Designing a minibinder against a bacterial Rieske domain

This site on a bacterial Rieske domain-containing protein poses a mixed chemical problem. It consists mostly of loops, where lysines and backbone polar groups lie beside a small hydrophobic patch made of a leucine and a proline. A binder has to cover the nonpolar surface while compensating the neighbouring polar groups for the water they lose.

Target sequence: MKVVLCNTEDIDVGEKKIIQIEGSNVVIFNINGDYYCISDVCSHDGGSISDGETDGYTIKCPRHGAKFDVRDGKAKSLPATRGIPCYSIEIVGGELIIDI

Starting minibinder, 93 residues: GNQKEHENLSLKELQKLLIKLLRKALEYRRKKGKDDDEDIDEVMENTIEELENGEMDLDSIEAIAESMIENGVWEGVSKKDKKYLLKKVKKAR

Co-folded model of the target and the binder:
């Protein structure tokens, strides 16, 4: 099922945006004009990660410092040992679309 | 009694202990051919680097120590070592 998240213009370079889909959140990143989308959930404790610091392609969970790569959702540091869902973005007419 | 068992460990000493246990876990995984999950080895190596750089605080070390009880990635670390780290982290609070 394809879901429209937002427009590319809604997220400036270096910024991120949280979108709620079907009762859960995803976070979208604009990194150097490329867009990435992961679930807004830390695999360690289940809490939101969107308030965490971003460094390059890595987001750091604000509570215990678990790091994830936003391009594929893989865990990059403990205490996380499992990745988080990552969604491939399709851009159609300026709309950011994922398949869930 | 053993006076070392009753002393609090500094944050730096806790970081060094955790590095030691991470290296034990990595060594065990490599010896047992558990490289079918390459991502977890990279996670452990990145974590060692963070600890060596002094980038990890007590809350993060505590979360890792608590995970040792339930997470099979720690098979190469003895139950005694797991309990010791967790005890010392809790005391440092």
């Amino acid at each position: 099922m394809k879901v429209v998240l937002c427009n590319t213009e809604d997220i400036d370079v270096g910024e991120k945006k949280i979108i709620q889909i079907e009762g859960s959140n995803v976070v979208i990143f604009n990194i150097n004009g490329d867009y990435y989308c992961i679930s807004d959930v830390c695999s360690h404790d289940g809490g939101s990660i969107s308030d965490g610091e971003t460094d390059g392609y890595t987001i750091k969970c604000p509570r215990h410092g678990a790091k994830f790569d936003v391009r594929d959702g893989k865990a990059k540091s403990l205490p996380a040992t499992r990745g988080i869902p990552c969604y491939s973005i399709e851009i159609v007419g300026g709309e950011l679309i994922i398949d869930i | 009694g053993n006076q070392k068992e009753h002393e609090n460990l500094s944050l730096k000493e806790l970081q060094k202990l955790l590095i030691k246990l991470l290296r034990k876990a990595l060594e065990y995984r490599r010896k047992k051919g558990k490289d079918d999950d390459e991502d977890i080895d990279e996670v452990m190596e990145n974590t060692i680097e963070e600890l060596e750089n002094g980038e990890m605080d007590l809350d993060s070390i505590e979360a890792i120590a608590e995970s040792m009880i339930e997470n099979g990635v720690w098979e190469g670390v003895s139950k005694k070592d797991k309990k010791y780290l967790l005890k010392k982290v809790k005391k440092a609070r």

All structures and binding outcomes here are computer predictions, not measurements.

At the start, binder helix 2 runs along the target loop from Lys74 to Thr81 and also reaches target Lys67 on a strand. Binder helix 3 meets target His64, Leu78 and Pro79. Each mutation is made on the current lead and judged against it, beginning with the starting design.

1. With V43H, predicted binding is much weaker. Binder Val43, in helix 2, rests against target Ala75, Lys76, Ser77 and Leu78. The histidine design cannot be placed reliably on the target, so its contacts are unknown. A rigid, polar imidazole probably fits poorly where an aliphatic group nestles against the loop. The starting design remains the current lead.

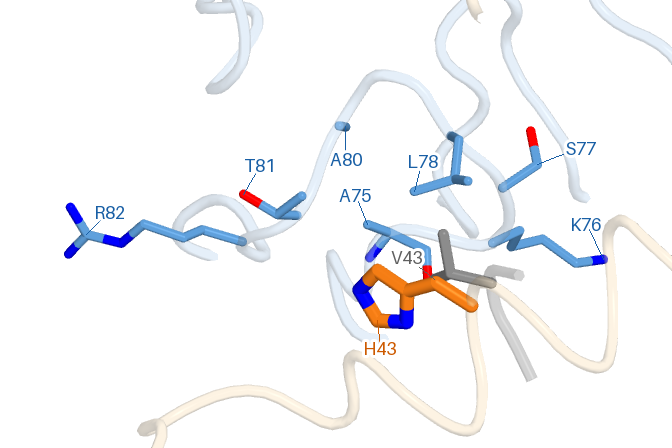
V43H beside the target stretch from Ala75 to Arg82, with the old side chain in gray, the new one in orange and target residues in blue. These views use one predicted model apiece and draw its polar contacts as dashes; the text follows the consensus of the predictions, so the two can differ.

2. I64N leaves predicted binding about the same. In helix 3, binder Ile64 touches both Leu78 and Pro79 of the target. Asparagine keeps only the proline contact, and neighbouring binder Ala63 loses its own contact with that proline. The position apparently tolerates a neutral polar group of similar size, but nothing is gained and isoleucine stays.

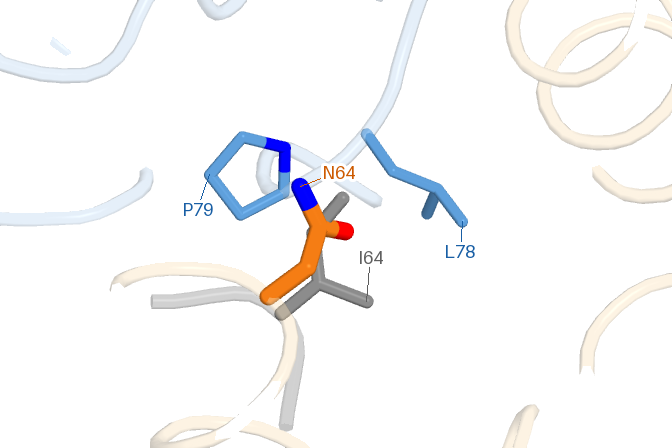
I64N with target Leu78 and Pro79.

3. I40A is predicted to diminish binding. Binder Ile40, in helix 2, lies against target Thr81. Alanine still touches that threonine, and a hydrogen bond appears between their backbones, while binder Ala63 again loses target Pro79. That same loss carried no evident cost in the previous design, so the likelier cause is the smaller nonpolar surface offered to the threonine. The mutation is dropped.

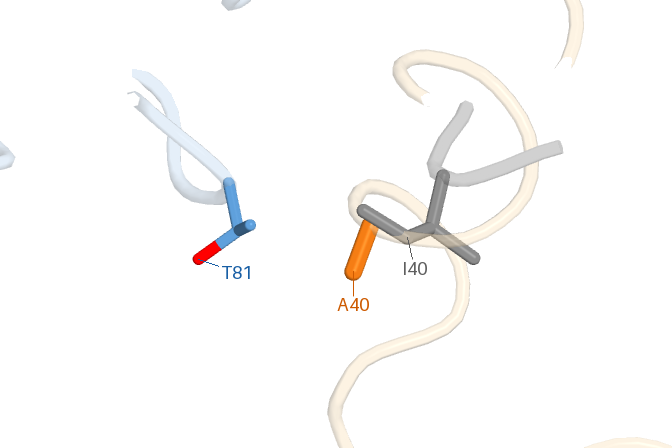
I40A next to target Thr81.

4. T47Y makes predicted binding much weaker. Binder Thr47, in helix 2, does two jobs at target Leu78, packing against the residue and hydrogen bonding to its backbone. No dependable bound arrangement emerges with tyrosine. Its ring is plausibly too large for this close approach and would carry the hydroxyl well beyond the threonine's. Threonine is retained.

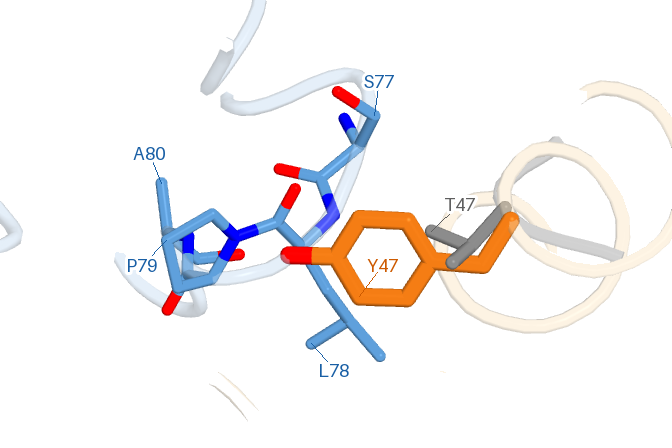
T47Y, laid onto the earlier design's pose, with target Ser77, Leu78, Pro79 and Ala80.

5. For A63S, predicted binding is weaker. Binder Ala63, in helix 3, sits against target His64 and Pro79, and serine touches the same pair, so the contacts alone do not explain the result. One possibility is that the hydroxyl sheds water without finding a hydrogen bond on the target. The current lead keeps alanine.

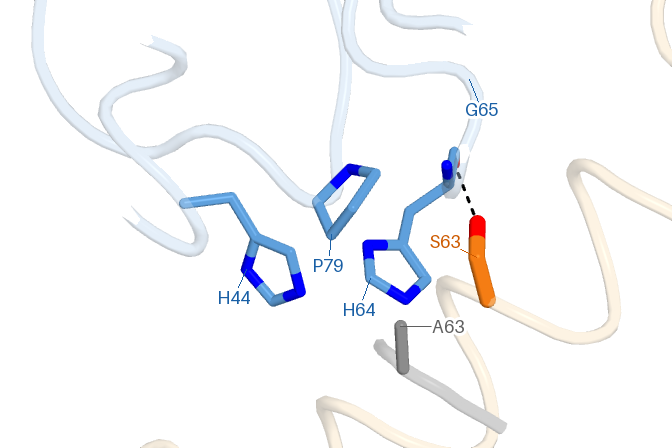
A63S among target His44, His64, Gly65 and Pro79.

6. D59L is predicted to boost binding. Binder position 59, in helix 3, only grazes target His64, whether it holds aspartate or leucine, so no new contact accounts for the gain. Removing a charge at the rim may lower the cost of displacing water, or leucine may steady the helix. This design becomes the current lead.

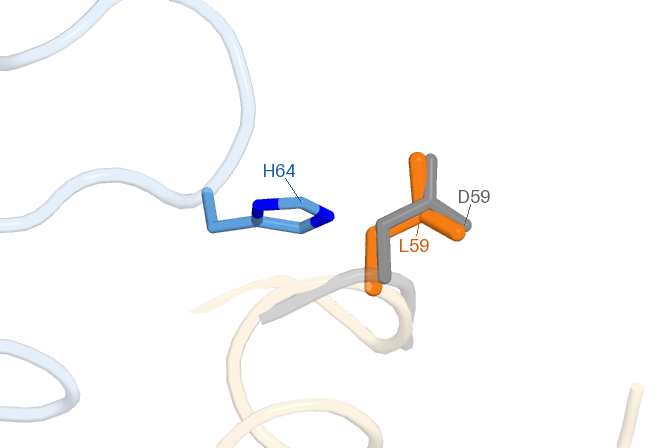
D59L near target His64.

7. Adding L22I makes predicted binding stronger. From helix 1, binder Leu22 scarcely reaches target Leu78, whereas isoleucine packs against it. The two side chains are isomers, so the benefit probably comes from shape, with the relocated branch fitting better around the target leucine. The current lead now carries L22I+D59L.

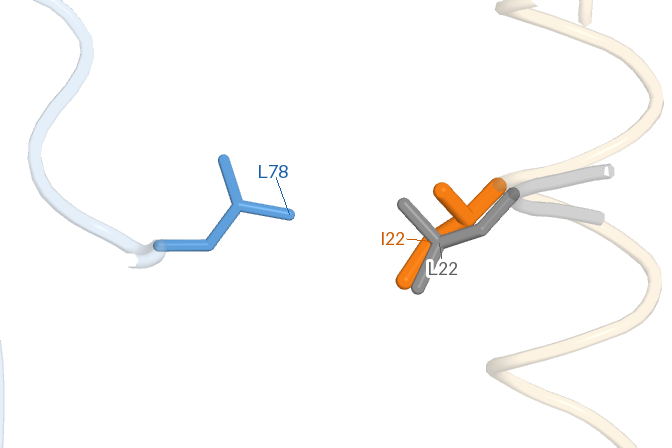
L22I with target Leu78.

8. E50Q is predicted to diminish binding. Binder Glu50, in helix 2, lies along target Lys67 and forms a salt bridge with it. Glutamine preserves the packing and makes a hydrogen bond to target Ser77, but cannot supply the charge. Binder Glu55 picks up a salbridge-forming role at the same lysine, apparently without making up the difference. This suggests that the charge matters at position 50 itself, and the glutamate stays.

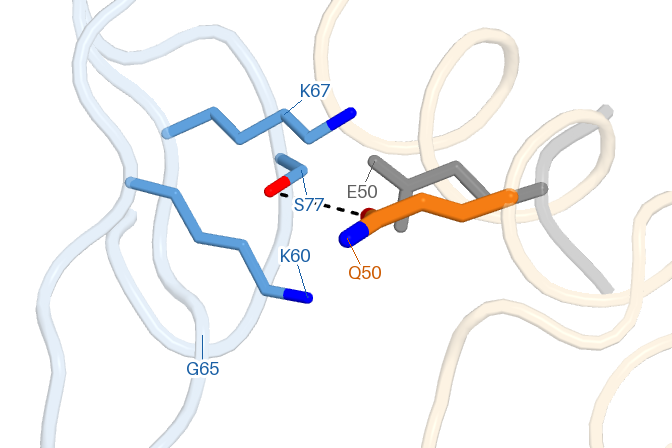
E50Q with target Lys60, Gly65, Lys67 and Ser77.

9. With D81N, predicted binding is weaker. Binder position 81 is in helix 4, and neither aspartate nor asparagine makes a lasting contact with the target. The interface offers no explanation, although an indirect effect on the binder's fold or charge is possible. The mutation is not kept.

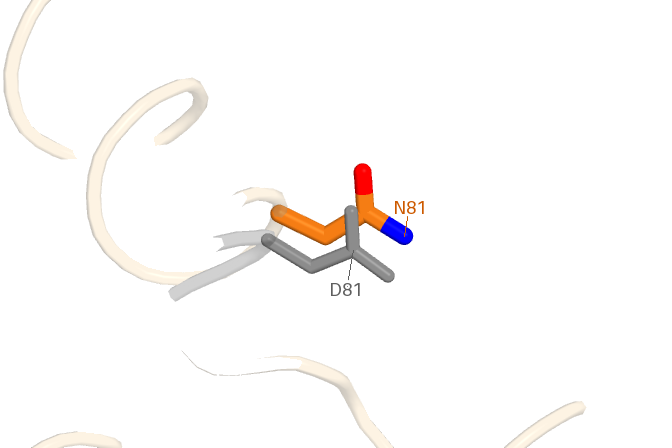
D81N on the binder, with no target residue close enough to draw.

10. Y84R gives weaker predicted binding. Binder Tyr84 also belongs to helix 4, and like the arginine that replaces it, has no consistent partner on the target. The contacts are again uninformative. The ring may support the binder's own packing, or extra positive charge may be unfavorable against a site rich in lysine. The current lead remains L22I+D59L.

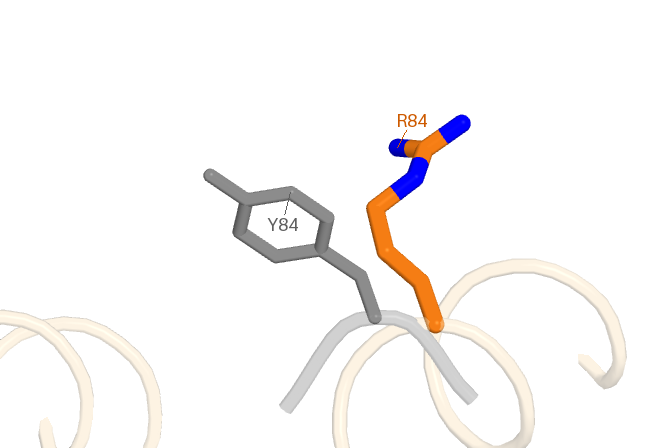
Y84R on the binder, with no target residue near enough to appear.

11. M56K is predicted to boost binding. Binder Met56, in the loop between helices 2 and 3, has no persistent target contact. Lysine hydrogen bonds to target Ser77 and to the backbones of target Gly65 and Leu78, and binder Glu50 regains the hydrogen bond to Ser77 that it had at the start. An ammonium group on a long tether can donate in several directions, and here it seems to tie together separate segments of the target. The current lead becomes L22I+M56K+D59L.

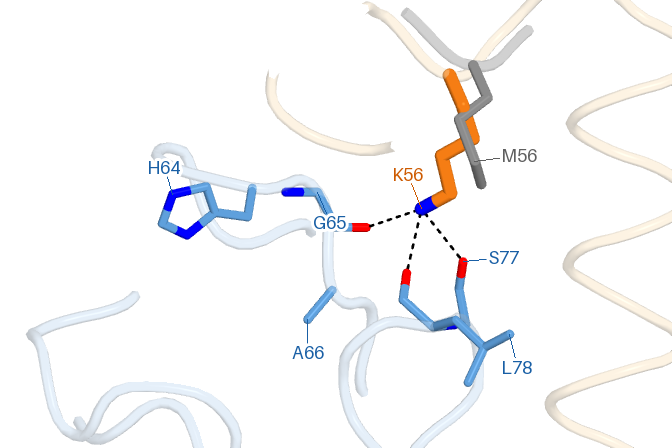
M56K with target His64, Gly65, Ala66, Ser77 and Leu78.

12. Predicted binding is weaker after N46D. Binder Asn46, in helix 2, hydrogen bonds to the backbone of target Lys76, and aspartate exchanges that bond for a salt bridge to the same residue. The lysine already pairs with binder Glu42, so a second acid may add little, while a carboxylate cannot donate a hydrogen bond as the amide can. Asparagine is kept.

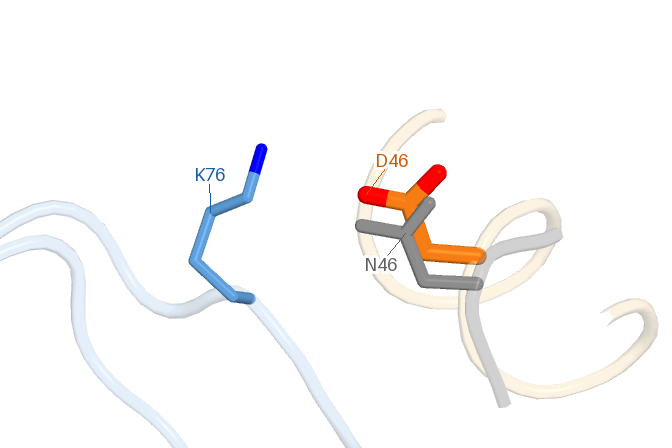
N46D beside target Lys76.

13. S60Y is predicted to diminish binding. Binder Ser60, in helix 3, hydrogen bonds to the backbone of target His64. Tyrosine instead reaches target Leu78, touching it and bonding to its backbone. Meanwhile binder Lys56 loses its bonds to target Gly65 and Ser77, and binder Glu50 loses its bond to that serine. The ring appears to win its contacts at the expense of a more useful polar network, so serine stays.

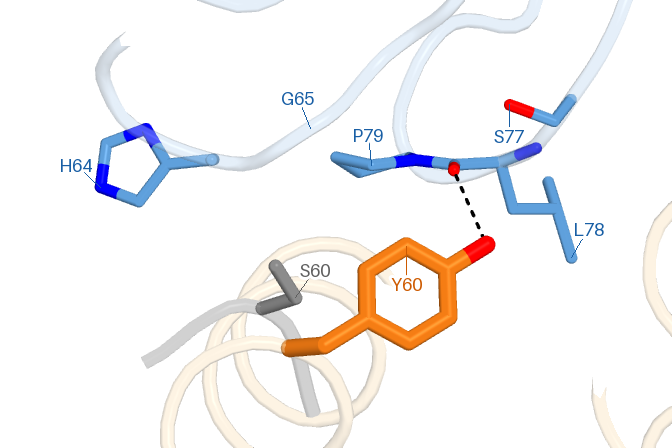
S60Y with target His64, Gly65, Ser77, Leu78 and Pro79.

14. With I64K, predicted binding is far weaker. Binder Ile64 covers target Leu78 and Pro79, whereas lysine leaves the proline, stays against the leucine and bonds to its backbone. Binder Ser67 gains packing and a backbone hydrogen bond at target Pro79, and binder Glu55 pairs with target Lys60. However, binder Ile22 loses target Leu78, and binder Lys56 loses target Gly65 and Ser77. Since asparagine was tolerated here in the starting design, polarity alone is an unlikely cause. A long, positive side chain more probably disturbs the arrangement around binder Lys56. The mutation is discarded.

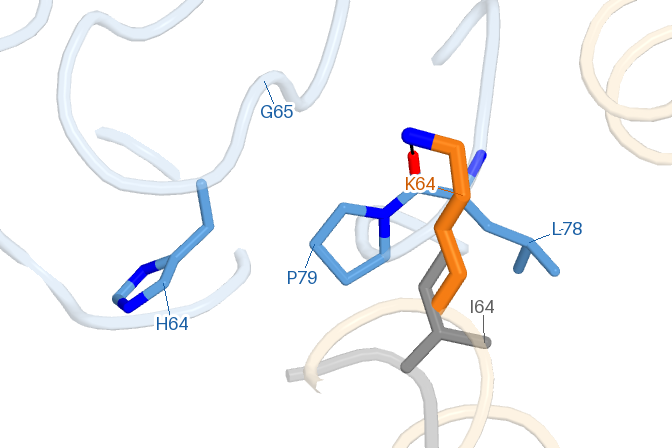
I64K with target His64, Gly65, Leu78 and Pro79.

15. V43L leaves predicted binding essentially unchanged. Leucine keeps the contacts of binder Val43 with target Ala75 through Leu78 and extends to target Thr81. There is evidently room for a somewhat larger aliphatic group, which suggests that histidine's difficulty here lay in polarity or ring shape more than size alone. The current lead retains valine.

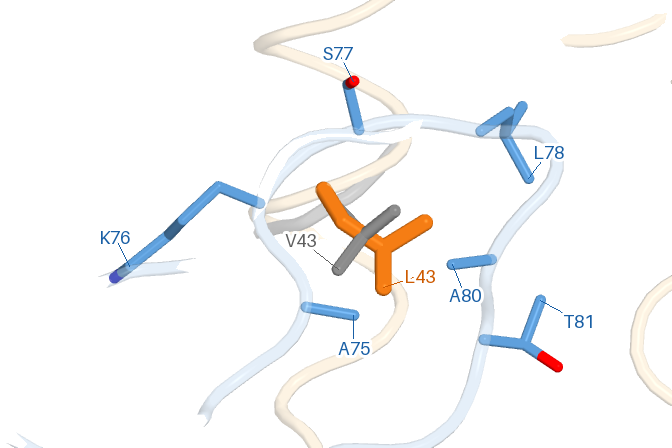
V43L with target Ala75, Lys76, Ser77, Leu78, Ala80 and Thr81.

16. E50Y is predicted to diminish binding sharply. Tyrosine lies against target Lys67 and Ser77, but lacks the salt bridge and hydrogen bond that binder Glu50 makes to them. Binder Lys56 also loses its bonds to target Gly65, Ser77 and Leu78. Aromatic packing seems a poor substitute for a carboxylate that may help organize this whole polar cluster. Glutamate is retained.

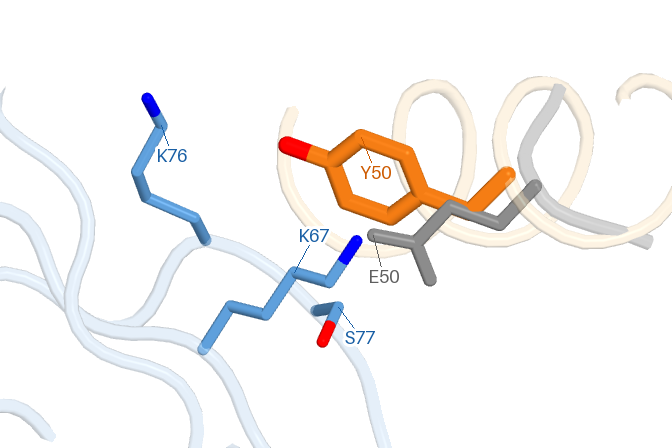
E50Y with target Lys67, Lys76 and Ser77.

17. For E50T, predicted binding is much weaker. Threonine hardly reaches target Lys67, so the salt bridge and packing of binder Glu50 disappear, along with its hydrogen bond to target Ser77. Binder Lys56 loses that serine too. Taken with glutamine and tyrosine, this suggests that the position needs both negative charge and reach. Glutamine, tested on an earlier lead, keeps the reach and a polar tip and costs the least. The current lead is unchanged.

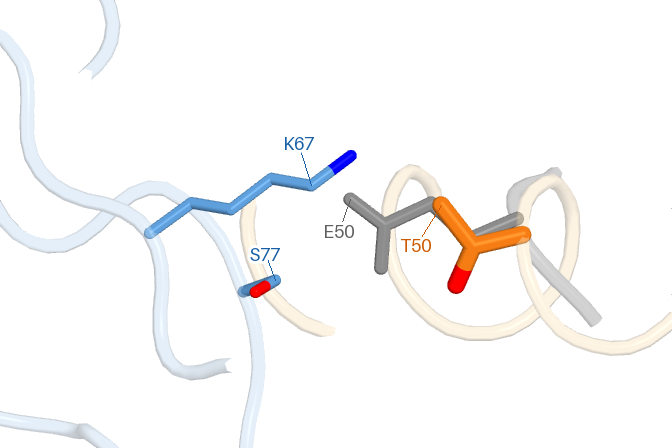
E50T with target Lys67 and Ser77.

The best design overall is L22I+M56K+D59L, from design 11. Its predicted binding is much stronger than that of the starting design, and its interface is modelled with confidence.

Final sequence: GNQKEHENLSLKELQKLLIKLIRKALEYRRKKGKDDDEDIDEVMENTIEELENGEKDLLSIEAIAESMIENGVWEGVSKKDKKYLLKKVKKAR

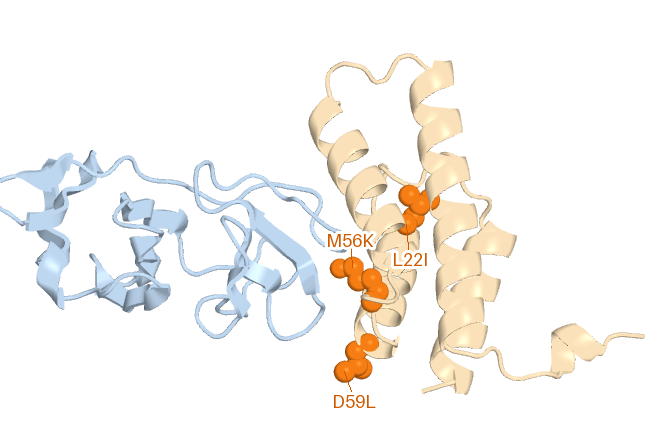
The whole final complex, with the target in pale blue, the binder in pale orange and the side chains changed by L22I+M56K+D59L as orange spheres.

Against this target, the predictions favor close, largely nonpolar packing around target Leu78 and Pro79, supplied by binder Ile22, Val43, Thr47, Ala63, Ile64 and Trp74. On the binder, isoleucine is preferred to leucine at 22, valine or leucine serves at 43, and alanine does better than serine at 63. Position 64 accepts isoleucine or, in the starting background, asparagine. Toward the edges, isoleucine is favored over alanine at 40, against target Thr81, and leucine over aspartate at 59.

Beside that patch, the predictions favor polar groups that meet the target's backbone: an amide at binder position 46, small hydroxyl side chains at 47 and 60, and lysine at 56. Binder Glu50 is preferred to every replacement tried, pairing with target Lys67 and sharing target Ser77 with binder Lys56. Binder Asp39, Glu42 and Glu55 add salt bridges to target Lys74, Lys76 and Lys67 respectively, although their contributions are untested.

The changes most disfavored in the binder are histidine at 43, tyrosine at 47, lysine at 64, and tyrosine or threonine at 50. The predictions also argue against trading established hydrogen bonds for a new salt bridge at 46 or a bulky ring at 60, and they favor keeping binder Asp81 and Tyr84, for reasons the contacts do not reveal.